# Shaping a minibinder against an SRPBCC family protein

The target is an SRPBCC family protein from unclassified Gemmatimonadota, or possibly one domain of it: MGPVSFTYSSTVPAPIDKVFALISNPARMPEWLPRCVDVKATTHDKSPGKGARYKLTFQRDVHQHESVIEIIDFSPPHTFGWVEIYHRAGSKTFFGLGFEGGSTKVTFKHIWVPNGFRSWLNGQFYRRRNAHRMFDGLINNLRKALIR

The starting design is a 94-residue minibinder: DDDDDDDLFLDLYDDEFQEKFSKLLDKMNKQYEKKKSELLKKFKKLAKKNPNFDPKEKKKKIEKELDKLVDEFMEQLFKLEEKIDKKQKEKEKQ

Predicted complex (target, then binder):
Amino acid sequence: MGPVSFTYSSTVPAPIDKVFALISNPARMPEWLPRCVDVKATTHDKSPGKGARYKLTFQRDVHQHESVIEIIDFSPPHTFGWVEIYHRAGSKTFFGLGFEGGSTKVTFKHIWVPNGFRSWLNGQFYRRRNAHRMFDGLINNLRKALIR
Amino acid sequence: DDDDDDDLFLDLYDDEFQEKFSKLLDKMNKQYEKKKSELLKKFKKLAKKNPNFDPKEKKKKIEKELDKLVDEFMEQLFKLEEKIDKKQKEKEKQ
């Protein structure tokens, strides 16, 4: 099976520079990325940007889950993206920001490579639905954090 | 199972649905692999009988047949998803 991608878009009533400053700073991910409770840089003396790595901690029910990401796209104020490392699937997540009359159009893209047909089917329902719910959650969080 | 990474996203279904869904996926995967194996054997025989048999056309024909089966699976999965969503909404009202 080839790569599978999910793409969602919505508008946030905030200037593009404010949206980008929040999204592209991994230390601020707990403010907007659903279930993210902690972020730690794992590359010493490296500012946020392409090649910097971070350990993200997500809360899942009563347990925590850790993921290590590497920034692979960083083009202020328009694009920010990462890849999950140490996972065979190597999922990628991208945010694209567009100017929209004083507001920002936020486009979320998640790319993943299934490990066989059963994995592909699971992705069409669990991963698709969870990606959509993650997007709805992060959009709501961005609106709360940036709309005052 | 190599899908441990899928736990990055929320699991929003109860244990009964999870078990039924998993069993359905296993059944669909077995049917898919069986059909794929049958098609590969069929076209291997055709390639031996016809030296002009185009490997690219063989691949396309196999994919087309499997796509029909996948379309049937996706319809069943969407119907199951719709039933679960409807049932969950009714439970929340009570």
């Amino acid at each position: 099976m080839g790569p599978v991608s999910f793409t969602y878009s919505s508008t946030v009533p905030a200037p593009i520079d404010k949206v980008f400053a929040l999204i592209s700073n991994p230390a601020r991910m707990p403010e907007w990325l659903p279930r993210c409770v902690d972020v730690k840089a794992t590359t010493h003396d490296k500012s946020p940007g392409k090649g910097a790595r971070y350990k993200l901690t997500f809360q899942r029910d009563v347990h925590q889950h850790e993921s290590v990401i590497e920034i692979i796209d960083f083009s202020p104020p328009h694009t920010f993206g990462w890849v999950e490392i140490y996972h065979r699937a190597g999922s990628k997540t991208f945010f694209g920001l567009g100017f929209e009359g004083g507001s920002t159009k936020v486009t979320f893209k998640h790319i993943w490579v299934p490990n066989g047909f059963r994995s592909w089917l699971n992705g069409q329902f669990y991963r698709r639905r969870n990606a959509h719910r993650m997007f709805d959650g992060l959009i709501n969080n961005l609106r709360k954090a940036l709309i005052r | 199972d190599d899908d441990d990474d899928d736990d990055l996203f929320l699991d929003l279904y109860d244990d009964e649905f999870q078990e039924k869904f998993s069993k359905l996926l296993d059944k669909m995967n077995k049917q898919y692999e069986k059909k794929k194996s049958e098609l590969l054997k069929k076209f291997k025989k055709l390639a031996k009988k016809n030296p002009n048999f185009d490997p690219k056309e063989k691949k396309k024909k196999i994919e087309k047949e499997l796509d029909k089966l996948v379309d049937e699976f996706m319809e069943q999965l969407f119907k199951l998803e719709e039933k679960i969503d409807k049932k969950q909404k009714e439970k929340e009202k009570q």

The site centres on a helical stretch of the target, F117 to M134, rich in aromatic residues and arginines. The binder lays two helices against target F117, L121 and F125, while its acidic N-terminal loop reaches toward target H65, H110 and M134.

All structures and binding changes here come from computational prediction, with nothing measured in a lab. Each candidate is made from the baseline, the best design so far, and its mutations carry forward only if it improves on that design.

## The loop and the first helix

What happens when L12Q makes a loop residue polar and D26E lengthens an acid on the first helix? The pair is predicted to destabilize the complex. Binder L12 rests against target R133, and binder D26 forms a salt bridge with target R118, whereas both replacements only graze the target. Either loss could matter, and keeping a charge evidently does not guarantee keeping its salt bridge.

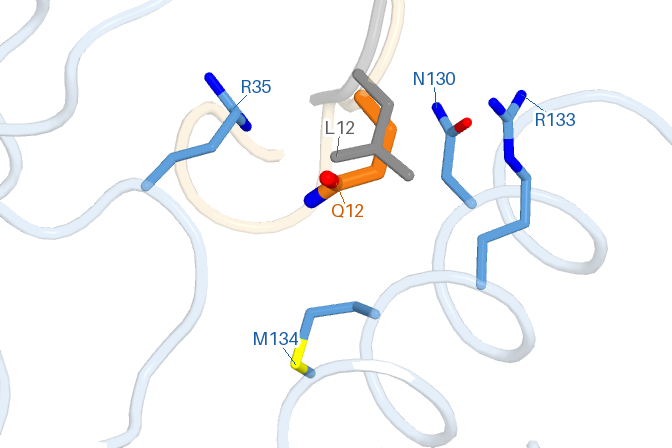
L12Q with the old binder overlaid on the new pose: old side chain gray, new one orange, and target R35, N130, R133 and M134 blue. Throughout, dashed lines are the polar contacts of just the one model drawn; some don't hold up in repeat predictions, and the text doesn't count them.

How about D5Q in the loop with Y32D on the first helix? This is predicted to be strongly deleterious, and no reliable bound arrangement emerges. Binder D5 has little contact to lose, but Y32 lies against target F117. Placing a charge beside that hydrophobic ring is a plausible cause, though the mutations are not tested separately.

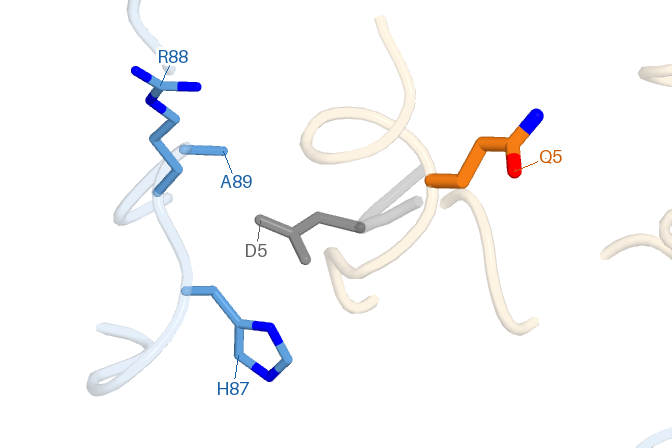
D5Q, shown with target H87, R88 and A89.

Suppose the first helix takes L25I and Y32M instead? The predicted effect is neutral. Binder M32 still covers target F117, suggesting that a flexible nonpolar chain can stand in for the ring. Binder I25 keeps target L121 and N122, although it no longer reaches R118.

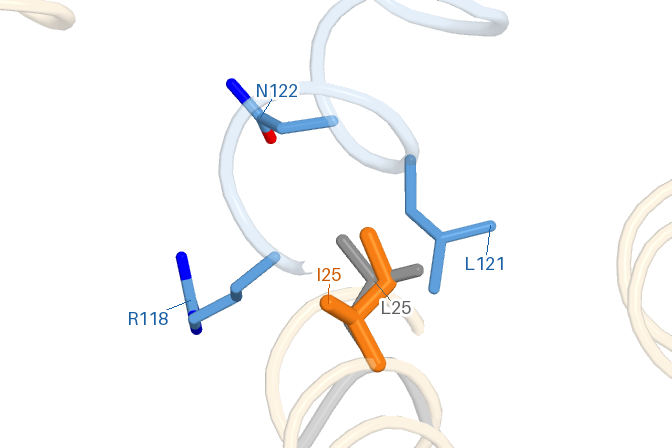
L25I beside target R118, L121 and N122.

What does Y32L do alongside L77I on the second helix? Together they are predicted to destabilize the complex severely. In the baseline, binder Y32 and L77 meet target F117 and F125, respectively. Isoleucine branches close to the backbone and may fit the helix poorly, but with no trustworthy pose, contacts cannot explain the result.

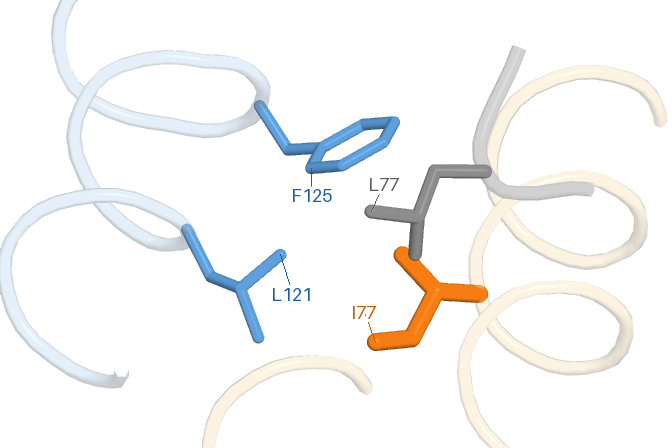
L77I, shown with target L121 and F125.

What if D2N and D26A remove two negative charges? The change is predicted to be deleterious. Binder position 2 trades a salt bridge with target R88 for a hydrogen bond to target N115, and A26 cannot pair with target R118. Binder S22 and L25 also lose contacts with that arginine. Both candidates that disturb D26 fall behind, hinting that its salt bridge is useful.

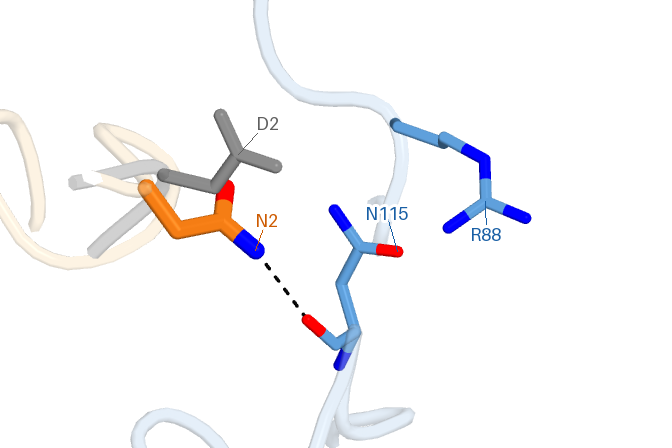
D2N near target R88 and N115.

Does it matter if D5E lengthens one loop side chain while L12A trims another? The combination is predicted to be neutral. Binder position 5 stays peripheral, and A12 gives up the leucine's contact with target R133. That contact therefore seems dispensable in this baseline, which casts more suspicion on D26E in the first candidate.

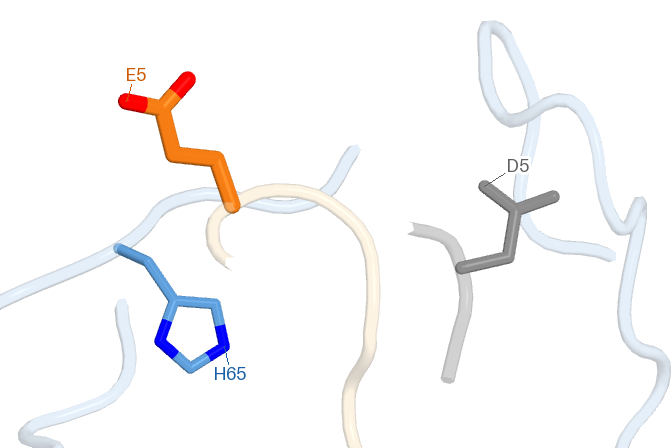
D5E near target H65, with the old binder overlaid on the new pose.

## The loop near target R35, R60 and R133

How does the loop respond to L8H and Y13D? These mutations are predicted to stabilize the complex, and both enter the baseline. Like the leucine, binder H8 touches target H65, but it adds a backbone hydrogen bond to target R35, as do binder F9 and D11.

Where binder Y13 leaned on target Y126 and R129, D13 forms salt bridges with target R129 and R133 and hydrogen bonds with N130 and R60. An acid suits this positive patch, though the gain belongs to the pair.

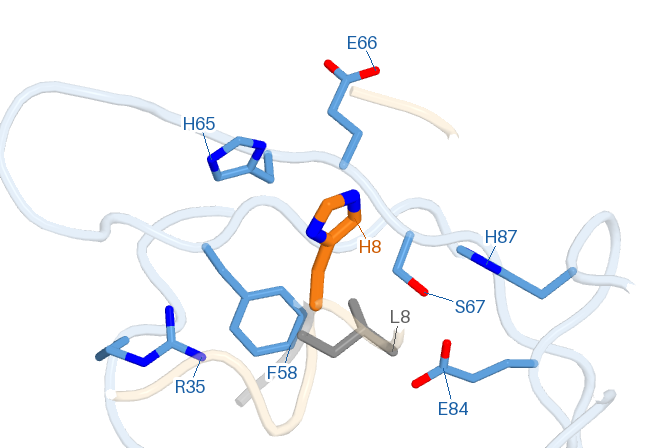
L8H among target R35, F58, H65, E66, S67, E84 and H87.

What follows from putting a ring back with D13W, together with I84L? The predicted effect is deleterious. Binder W13 lies against target Y126 and R129, much as tyrosine did, but forfeits the salt bridges. Binder H8 and F9 also lose their backbone bonds to target R35. Position 84 hardly engages the target either way, so the missing acid is the likelier cause.

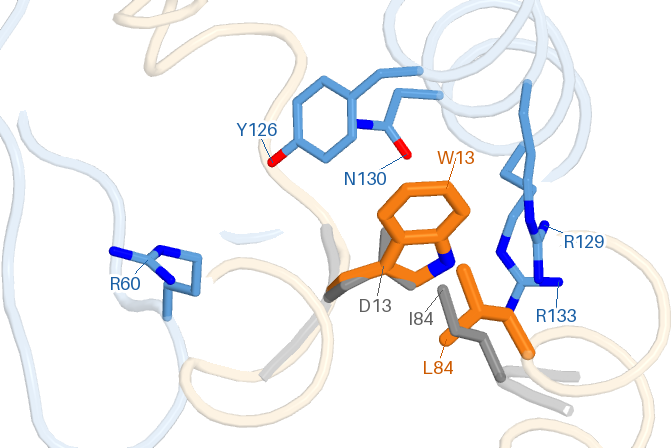
D13W and I84L with target R60, Y126, R129, N130 and R133.

And if the neighbouring residues change, through D11Q and L12F? This pair is predicted to be beneficial and is carried forward. Binder F12 meets the same target residues as leucine, R35, N130, R133 and M134, perhaps filling the space more fully. Binder Q11 keeps the backbone bond to target R35 but drops the salt bridge to R60. Elsewhere, binder D6 gains a salt bridge with target R127 while binder D13 loses one with target R129, so no single contact explains the gain.

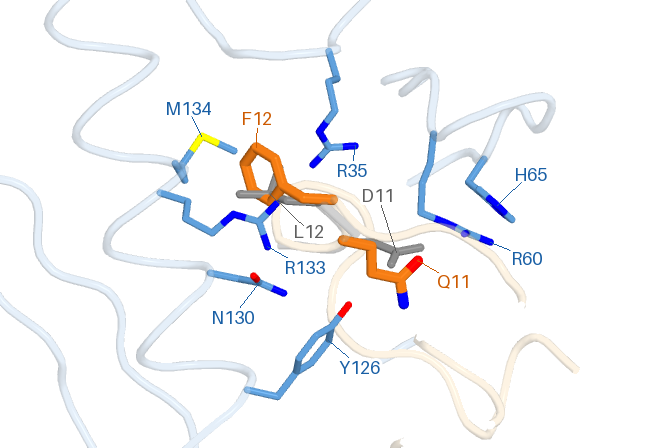
L12F and D11Q with target R35, R60, H65, Y126, N130, R133 and M134.

## Around target H110, R129 and M134

What comes of F9I with L10Q? The pair is predicted to be highly destabilizing. Binder F9 and L10 both nestle against target H110 and M134, with F9 also reaching target F58. Afterwards, I9 has no lasting contact and Q10 merely brushes target R60. These adjacent hydrophobic residues appear to anchor the loop.

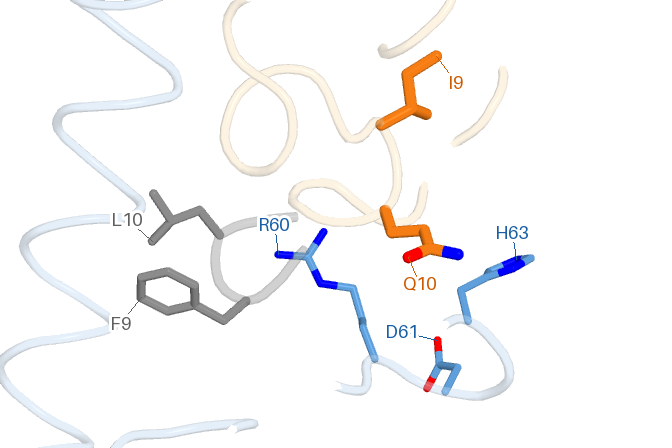
L10Q and F9I with target R60, D61 and H63, the old binder overlaid on the new pose.

How does F9L fare when paired with D2N? It is predicted to leave stability about unchanged. Binder L9 retains target F58, M134 and the backbone bond to R35, and exchanges target H110 for L33 and W82. Position 9 apparently does not need a ring. Binder D2 has no salt bridge in this baseline, so its charge probably matters little.

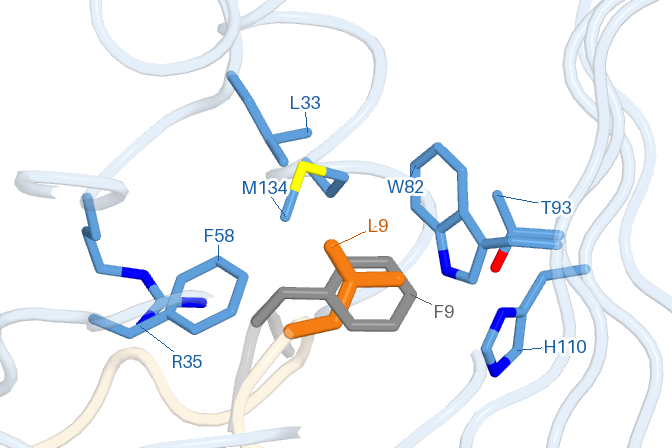
F9L among target L33, R35, F58, W82, T93, H110 and M134.

What about lengthening one acid with D13E and neutralizing another with E81Q? The result is predicted to be deleterious. Binder E13 keeps the salt bridge to target R133 and adds one to R129. On the second helix, however, binder Q81 loses the glutamate's bridge to target R129 and its contact with F125. The loop's new bridge may not compensate for those losses.

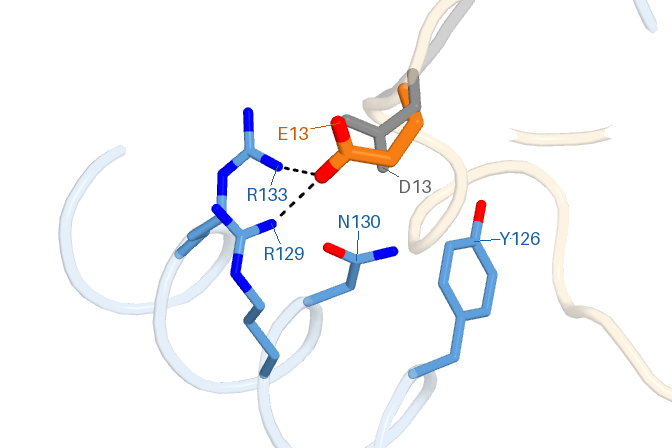
D13E beside target Y126, R129, N130 and R133.

Where do H8D and L25M lead? They are predicted to destabilize the complex. Binder H8 contacts target H65, E66 and H87 and bonds to R35, whereas D8 only skims H65, perhaps repelled by target E66. Binder M25 preserves the leucine's contacts and adds target F125, so the loop mutation looks more responsible.

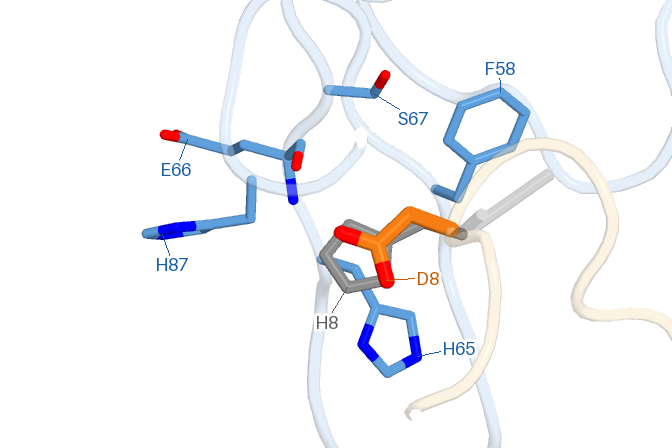
H8D with target F58, H65, E66, S67 and H87.

What is the effect of replacing two aromatic residues through F9M and Y32H? The prediction is neutral. Binder M9 holds on to target F58, M134 and the backbone bond to R35, while binder H32 takes over the contact with target F117. Both positions seem to tolerate substitutes that preserve their main contacts.

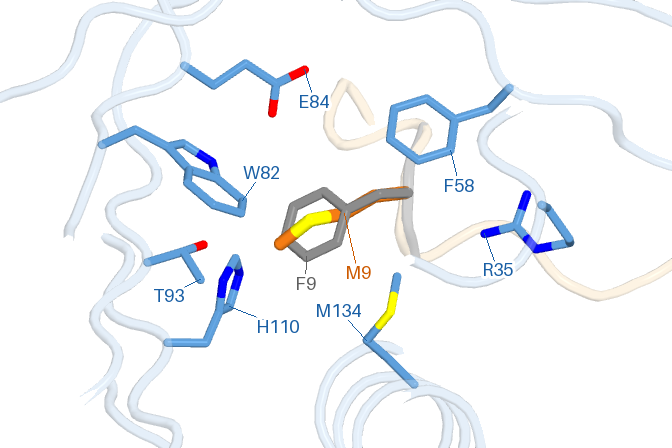
F9M among target R35, F58, W82, E84, T93, H110 and M134.

What if L25M returns, this time with L10F? The combination is predicted to stabilize the complex and becomes the baseline. Binder F10 keeps target N130, A131 and M134, leaves H110, and extends to target F6, Y126 and R127. Binder M25 again adds target F125. Both side chains plausibly bury more nonpolar surface, although neither is tested alone.

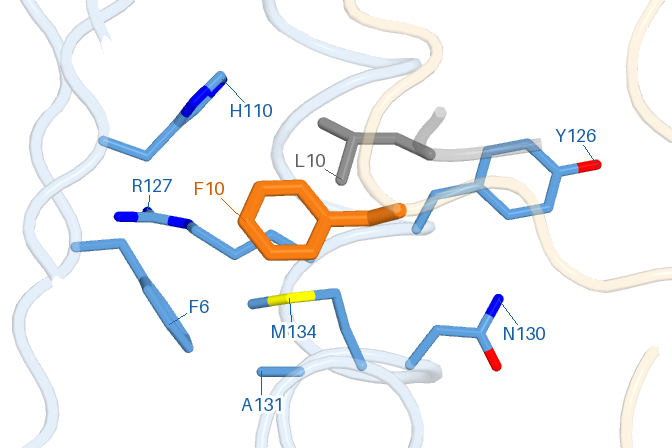
L10F among target F6, H110, Y126, R127, N130, A131 and M134.

## The loop near target H65 and W112

How do D6V and H8P affect the complex? They are predicted to be strongly deleterious. Binder D6 has only glancing contacts to lose. Binder P8 still touches target H65, but the backbone bond to target R35 disappears, and binder D7 lets go of target H110 and W112. Proline restricts the backbone and lacks an amide hydrogen, which may disrupt the loop's bound shape.

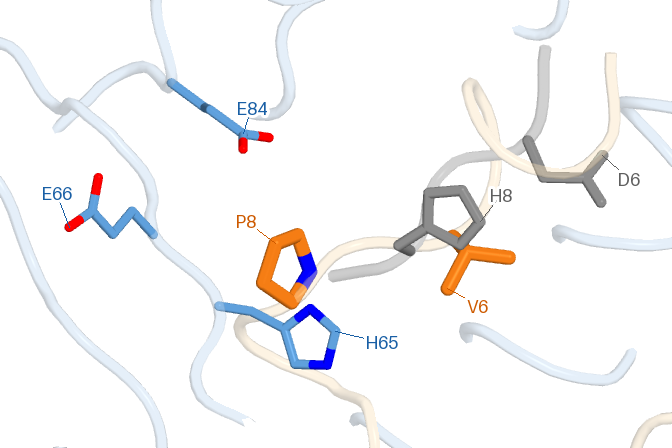
H8P and D6V with target H65, E66 and E84, the old binder overlaid on the new pose.

What happens with D7N in the loop and M74L on the second helix? This candidate is predicted to destabilize the complex. Binder D7 hydrogen-bonds to target H110 and rests on W112, and N7 does neither. Binder L74 makes closer contact with target L121 than methionine did, so the loss more likely arises in the loop.

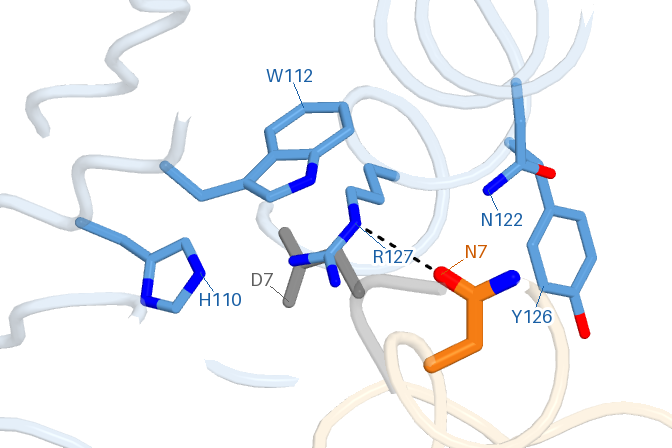
D7N with target H110, W112, N122, Y126 and R127.

## The interface as a whole

The best design carries L8H, L10F, D11Q, L12F, Y13D and L25M, and is predicted to form a far more stable complex than the starting design. Its sequence is: DDDDDDDHFFQFDDDEFQEKFSKLMDKMNKQYEKKKSELLKKFKKLAKKNPNFDPKEKKKKIEKELDKLVDEFMEQLFKLEEKIDKKQKEKEKQ

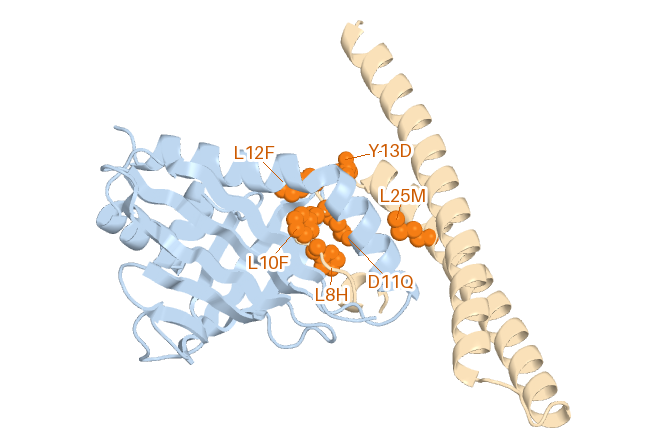
The final complex, with the target pale blue, the binder pale orange and side chains that differ from the start as orange spheres.

The predictions favor a binder loop with hydrophobic side chains at positions 9, 10 and 12, gathered around target M134. The best design has phenylalanine at all three, though leucine and methionine appear tolerated at 9. Around them, the favored residues are histidine at 8 against target H65, aspartate at 7 toward target H110, and aspartate at 13 by target R129 and R133. Binder H8 and Q11 add backbone bonds to target R35.

On the binder's helices, the predictions favor keeping D26 opposite target R118, E81 opposite target R129, and nonpolar M25 and L77 over target L121 and F125. Tyrosine, methionine or histidine at binder position 32 can cover target F117.

Because the mutations come in pairs, the warnings are inferences. The predictions disfavor aspartate or proline at binder position 8, tryptophan at 13, aspartate at 32, and replacing the acids at 7, 26 or 81. They weigh heavily against F9I with L10Q and against Y32L with L77I.